Interviewer: The target is an Activator of Hsp90 ATPase homologue 1/2-like C-terminal domain-containing protein: MTDREGKLTIEGDLAVLRFERRLPYPVEAVWAAITDPQQRGQWLGETTIDAREGGRIEMIPDGPGVPTEHKKMTGRIRVWDPPRVFEHEWHQPILAETGSVRYELTPDGEGTVLRFTHRGLTPRDGQGFLPGTHAFFDRMEAYLAGEPLPDWATRYQEVARSKNGGTNHA

The starting design is a 76-residue minibinder: SEHKRKMDAAYKLYDEAMAILNKLRADPERAKDPEVIRLYNQTRELKKDLYWGLKPVDDVTAQIEVLLAEIKAVAA

A model of the two together, with the target as the first chain:
Amino acid sequence: MTDREGKLTIEGDLAVLRFERRLPYPVEAVWAAITDPQQRGQWLGETTIDAREGGRIEMIPDGPGVPTEHKKMTGRIRVWDPPRVFEHEWHQPILAETGSVRYELTPDGEGTVLRFTHRGLTPRDGQGFLPGTHAFFDRMEAYLAGEPLPDWATRYQEVARSKNGGTNHA
Amino acid sequence: SEHKRKMDAAYKLYDEAMAILNKLRADPERAKDPEVIRLYNQTRELKKDLYWGLKPVDDVTAQIEVLLAEIKAVAA
């Protein structure tokens, strides 16, 4: 399977989550979907961002059906290089460690290759984030396509079952 | 919705369990107790199950209730 489905690599006590998605849209359109708070809010969650290196970012993910105080993401922007690279810290109350996420966009003809990396996860946290990030990127692609967005929780369960070999949940 | 109500109730039980555990852990002697450590770690893992939807909410709620009873017994 390619990096489209995501890959979790265990490196010592930590894990790294990677995705690669080929998107049939110009780099600027993909960049806006990832960084513009109005657009991000459609597929990922309500975002407040000071868009510069060292700026603060906060986001309330739209998927998990839990109280805000248990899911709010916070961090500082480490790299702000539009329209190519956006990297920021990623902290949530459920995480053992503050990690980082990095979006890298490369033109590919008339389209874009998105390479996403989430570093600093424990292996346990990586197991949860792999289907979650997959579900959000499926929602981003639906958003960019102008199509109905899949329900995050439903998509999460479908992906998690596929990656875990389809176990019974009764 | 009913799912939201169940989730909110589960998080309320989680918060109750953590409040007692954090009070226990503020005492250096109790923080070293292997049972307090175990209960703390197990309770935190159930929060992850709620967050990711890895178990039915009712099952996680039942597990938190068992842990909460154990936590209260240790705190007594």

What does the site look like?

Designer: It includes target loop residues Pro64, Val66, Pro67 and Gln92 through Ala96, strand residue Pro61, and helical residues His70, Lys71, Arg124, Asp125, Gly128, Phe129, Trp152, Tyr156, Gln157 and Ala160. Every structure and binding verdict here comes from computation rather than experiment. Each mutant carries one swap in the binder and is compared with the parent, the best design so far.

Interviewer: What's the binding verdict on Asp8→Met?

Designer: Indifferent: no real change is predicted. Helix 1 trades an acid for a hydrophobic side chain, but neither version docks reliably. The parent stays.

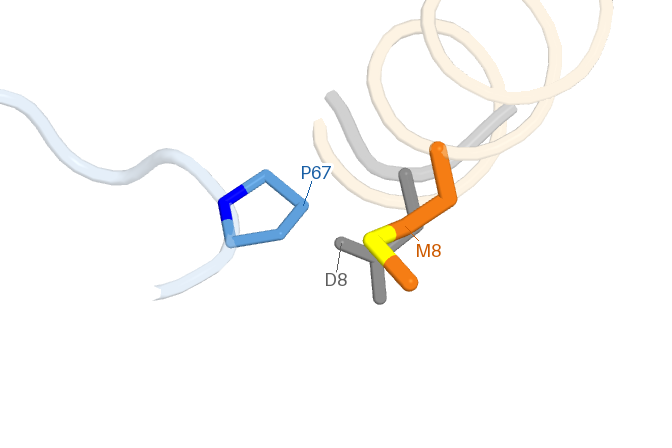
Asp8→Met near target Pro67, with the old side chain gray, the new one orange and target residues blue. Each close-up shows one of several predicted models, with close polar atoms joined by dashes; the discussion ignores those that don't recur across predictions.

Interviewer: Should I prioritize Glu45→Met when choosing which binders to make?

Designer: No, predicted binding falls. This removes a charge from helix 3, and without a trustworthy pose for either version, contacts can't say why it hurts.

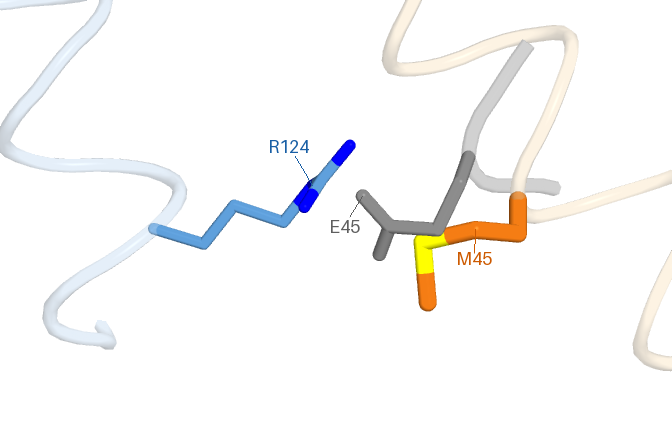
Glu45→Met near target Arg124.

Interviewer: Trp52→Ile: keep or toss, binding-wise?

Designer: Toss; modelled binding worsens. The large ring on helix 3 may offer surface that isoleucine lacks, though both placements are uncertain.

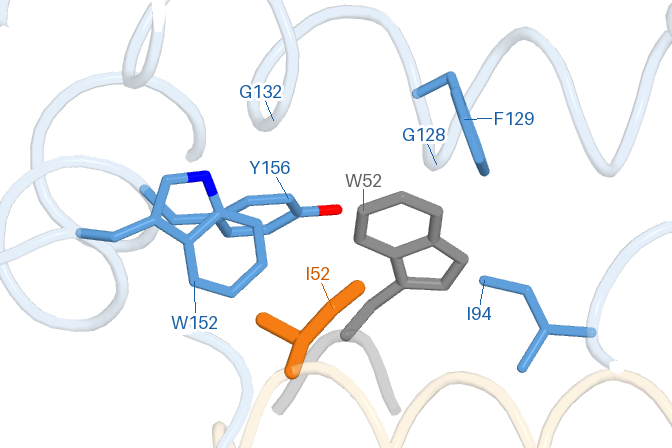
Trp52→Ile with target Ile94, Phe129, Trp152 and Tyr156.

Interviewer: Tell me if Glu45→Tyr compromises binding.

Designer: Yes, it's predicted to. Docking remains unresolved, but two uncharged replacements now trail glutamate, hinting that its charge is useful.

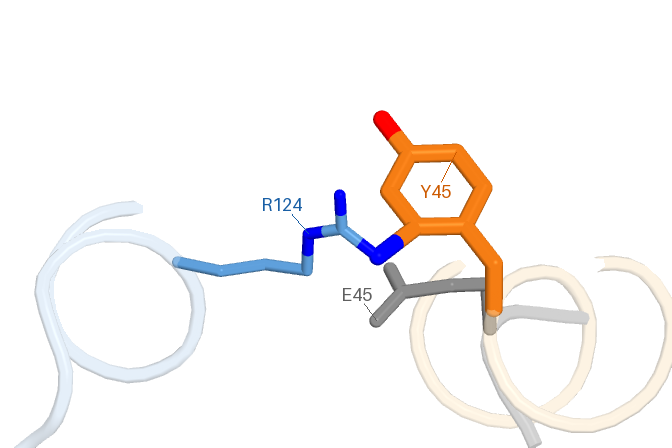
Glu45→Tyr near target Arg124.

Interviewer: Classify the effect of Met7→Phe on binding as increased, decreased, or unchanged.

Designer: Decreased, as computed. A rigid ring replaces a flexible side chain on helix 1, with no dependable pose to explain the loss.

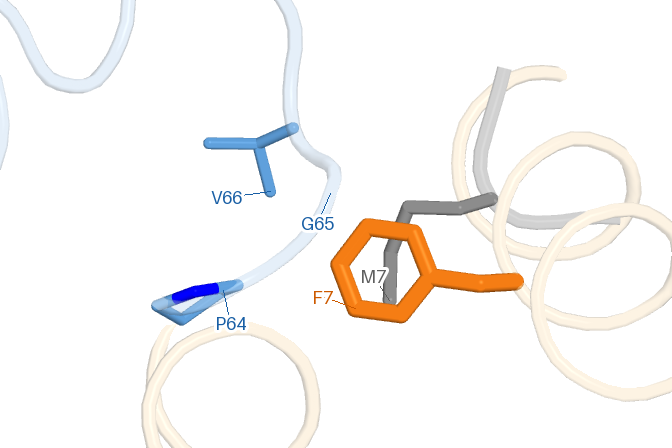
Met7→Phe near target Pro64, Gly65 and Val66.

Interviewer: What's the verdict on Arg44→Phe?

Designer: Favorable: far stronger predicted binding, making this mutant the parent. The previously unsettled binder now has a credible pose, with Phe44 on helix 3 resting against target Ile94, Leu95 and Ala96. That nonpolar loop probably suits an aromatic ring much better than a charged arginine.

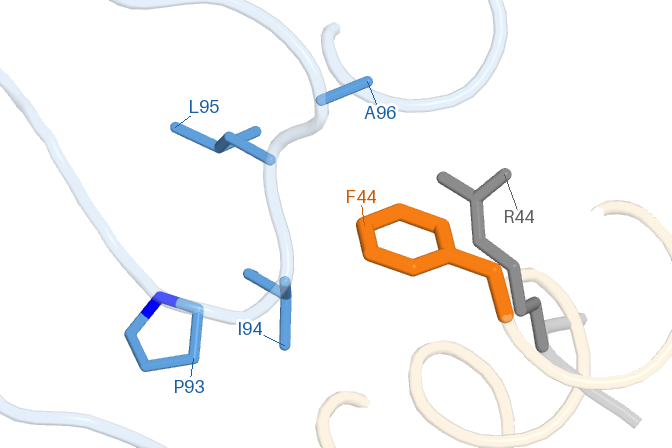
Arg44→Phe with target Pro93, Ile94, Leu95 and Ala96.

Interviewer: Should I prioritize Tyr51→Lys?

Designer: No, expected binding falls sharply. Tyr51, on helix 3, contacts target Pro64, Val66, Lys71 and Ile94 and hydrogen-bonds to Gln92. With lysine, reliable docking disappears, suggesting that this spot needs a broad ring with a polar tip.

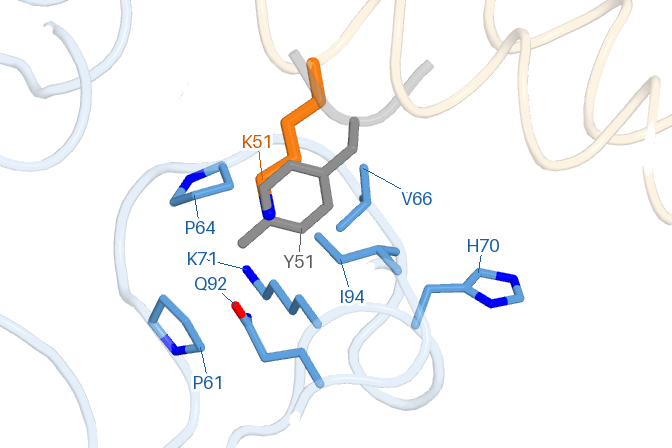
Tyr51→Lys with target Pro64, Val66, Lys71, Gln92 and Ile94.

Interviewer: Leu50→Val: keep or toss?

Designer: Toss; predicted binding worsens. Leu50 on helix 3 only grazes target Val66, and valine makes no lasting contact. Binder Lys47 moves its hydrogen bond from the target's Pro93 backbone to His70, and binder Glu45 loses a backbone hydrogen bond to target Arg124. Valine's branching is less comfortable in helices, so the harm may be indirect.

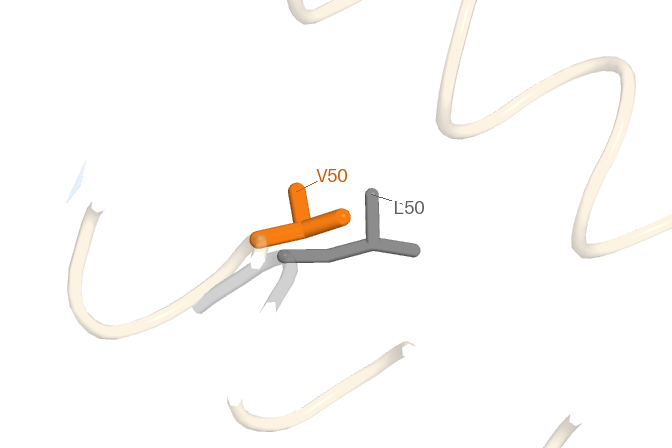
Leu50→Val, with no target residue close enough to draw.

Interviewer: Tell me if Tyr14→Thr compromises binding.

Designer: No, computed binding is about the same, and the parent stays. This helix 1 position stops touching target His70, while binder Lys47 releases target Pro93 and Ile94. Binder Lys48 also loses a close approach to the similarly charged target Arg124, which might offset those losses.

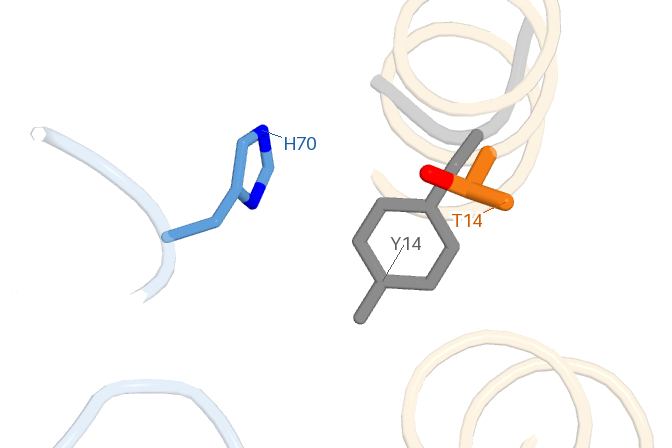
Tyr14→Thr near target His70.

Interviewer: Classify Tyr11→Asp: is binding increased, decreased, or unchanged?

Designer: Greatly decreased, in the prediction. Tyr11 on helix 1 lies against target Val66, Pro67 and His70, whereas the mutant can't be placed with confidence. A short, charged side chain is probably a poor cover for that largely nonpolar patch.

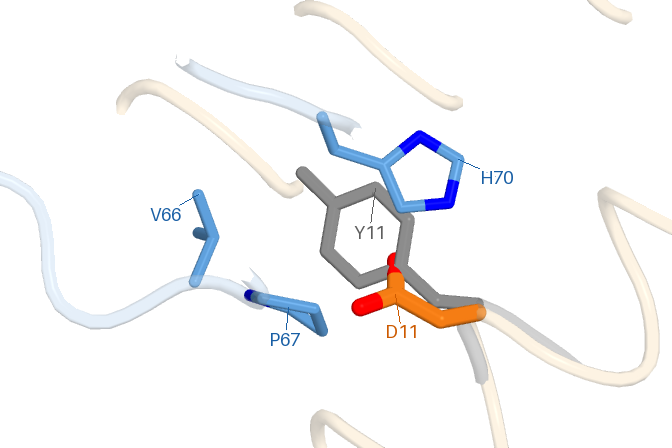
Tyr11→Asp laid onto the parent's pose, with target Val66, Pro67 and His70.

Interviewer: What's the binding verdict on Lys47→Tyr?

Designer: Favorable: stronger modelled binding, so this becomes the parent. Lys47 on helix 3 touches target Ile94 and hydrogen-bonds to the Pro93 backbone. Tyrosine contacts both and also His70, to which it hydrogen-bonds. Binder Tyr14 and Asp15 let go of His70, and Asp15 no longer sits near the like charge of target Glu69. The ring plausibly helps by spanning two parts of the site.

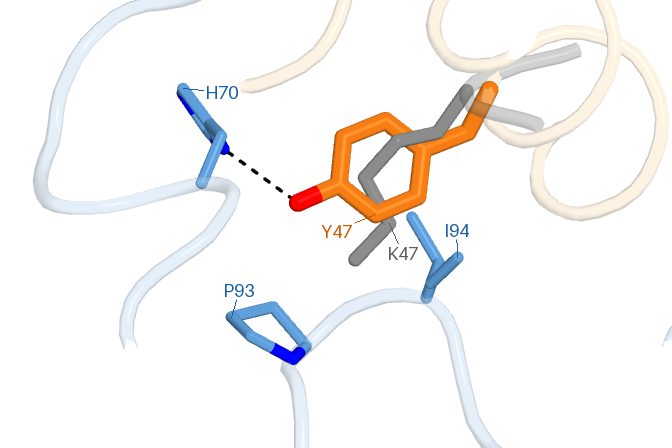
Lys47→Tyr with target His70, Pro93 and Ile94.

Interviewer: Should I prioritize Met18→Lys?

Designer: Yes, predicted binding rises greatly, and this is the new parent. Neither residue at this helix 1 position steadily touches the target. Elsewhere, binder Leu54 gains contact with target Tyr156, and binder Trp52 loses contact with target Trp152. Those shifts don't explain so large a gain.

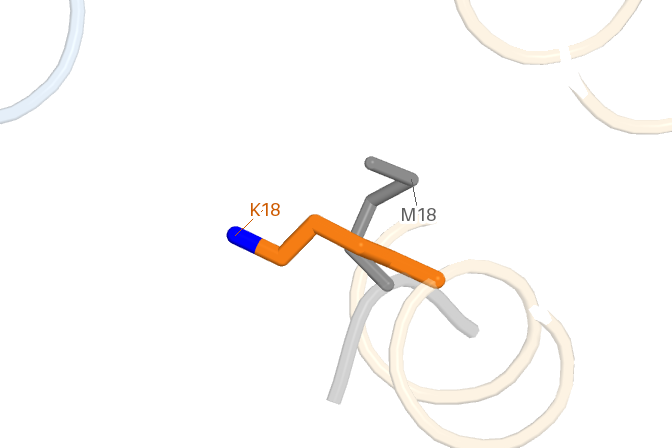
Met18→Lys, with no target residue close enough to draw.

Interviewer: Leu54→Asp: keep or toss, binding-wise?

Designer: Toss; computed binding worsens. Leu54, in a binder loop, leans on target Tyr156 and Ala160, while aspartate forms a salt bridge with Arg124 instead. Binder Lys48 loses target Ile94, and binder Trp52 loses its backbone hydrogen bond to Tyr156. The new bridge and renewed helix 1 contacts with target His70 apparently can't compensate.

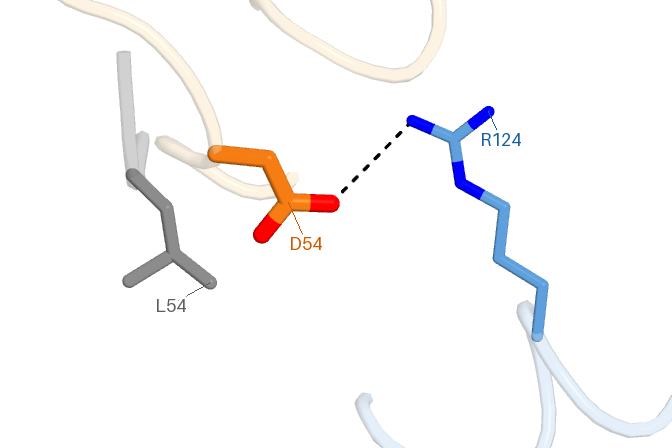
Leu54→Asp near target Arg124, with the parent laid onto the mutant's pose.

Interviewer: Tell me if Leu54→Arg compromises binding.

Designer: Yes, predicted binding is compromised. Arginine lies along target Arg124 and hydrogen-bonds to its backbone, bringing two positive charges together, while binder Lys48 loses its packing there. Since both charges fare worse at position 54, losing leucine's nonpolar contacts is the likelier shared cause.

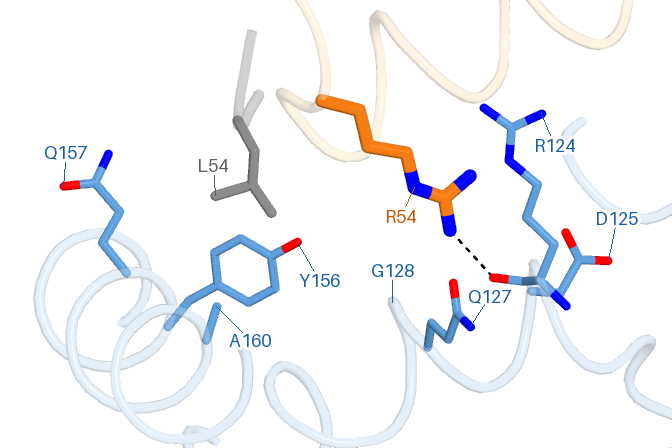
Leu54→Arg with target Arg124, Tyr156 and Ala160.

Interviewer: How would you classify the effect of Tyr11→Asn?

Designer: Decreased binding is predicted. Asparagine still reaches target Pro67 but gives up Val66 and His70. Binder Tyr14 and Asp15 regain His70, while binder Tyr47 loses its hydrogen bond there and its contact with target Pro93. Binder Lys48 also parts from target Ile94. As with aspartate, a small polar group seems unable to replace the ring.

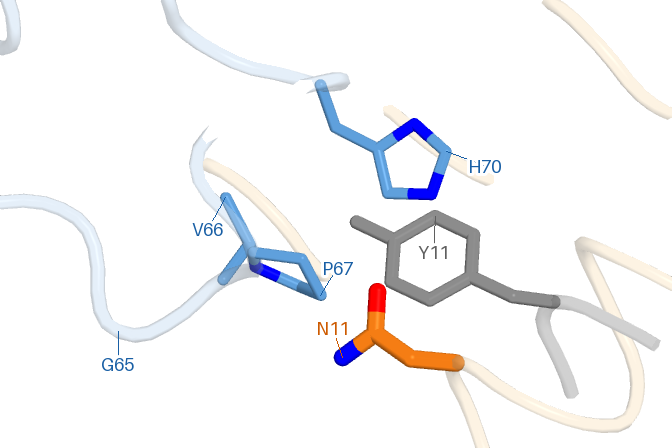
Tyr11→Asn with target Gly65, Val66, Pro67 and His70.

Interviewer: What's the verdict on Asp49→Ala?

Designer: Unfavorable: far weaker predicted binding. Asp49 on helix 3 forms a salt bridge with target Arg124, and alanine has no stable partner. Binder Lys48 also loses its packing against Arg124, while Trp52's backbone hydrogen bond and Leu54's contact with target Tyr156 disappear. The bridge may hold this whole stretch in position.

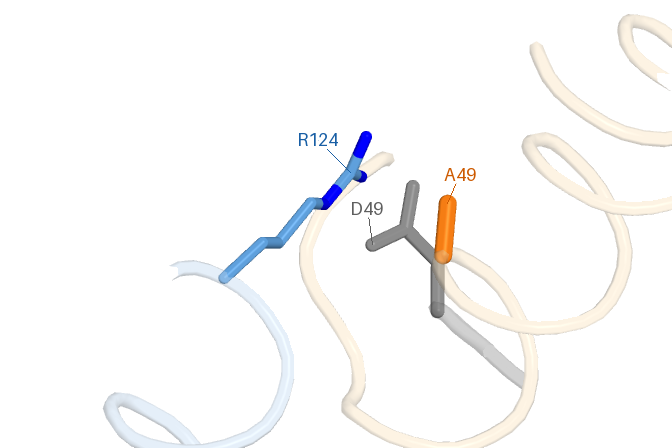
Asp49→Ala near target Arg124.

Interviewer: Which design comes out best overall?

Designer: Arg44→Phe/Lys47→Tyr/Met18→Lys, with far better predicted binding than the start and a confidently modelled interface: SEHKRKMDAAYKLYDEAKAILNKLRADPERAKDPEVIRLYNQTFELYKDLYWGLKPVDDVTAQIEVLLAEIKAVAA

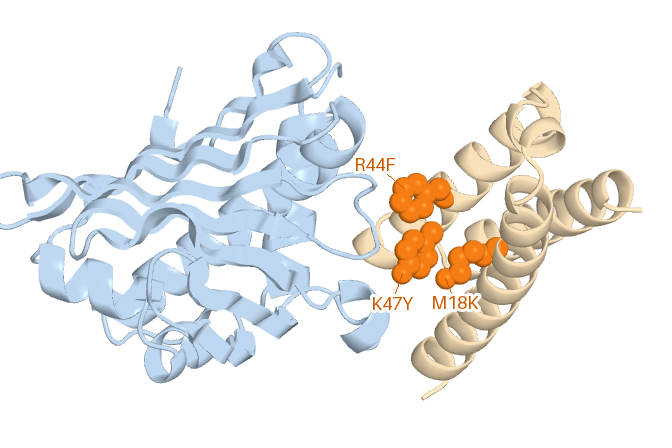
The final complex, with the target pale blue, the binder pale orange and side chains that differ from the start as orange spheres.

Interviewer: So what does this target want from a binder?

Designer: The predictions favor aromatic side chains along helix 3, gathered around target Ile94. Binder Phe44 also covers target Leu95 and Ala96, and binder Trp52 reaches target Gly128, Phe129 and Tyr156. Binder Tyr47 and Tyr51 combine packing with hydrogen bonds to target His70 and Gln92, respectively. On the flanks, they favor a ring at binder position 11 and a nonpolar residue such as leucine at 54.

They also favor complementary charges. Binder Glu45 and Asp49 both pair with target Arg124, and binder Lys48 pairs with target Asp125, though no swap tests Lys48. Lysine is preferred over methionine at binder position 18, for unclear reasons.

They disfavor small polar residues at binder position 11, lysine at 51, either charge at 54, and removing the acids at 45 or 49. Even exchanges between hydrophobic residues at 7, 50 and 52 lower predicted binding, so shape appears to matter alongside chemistry.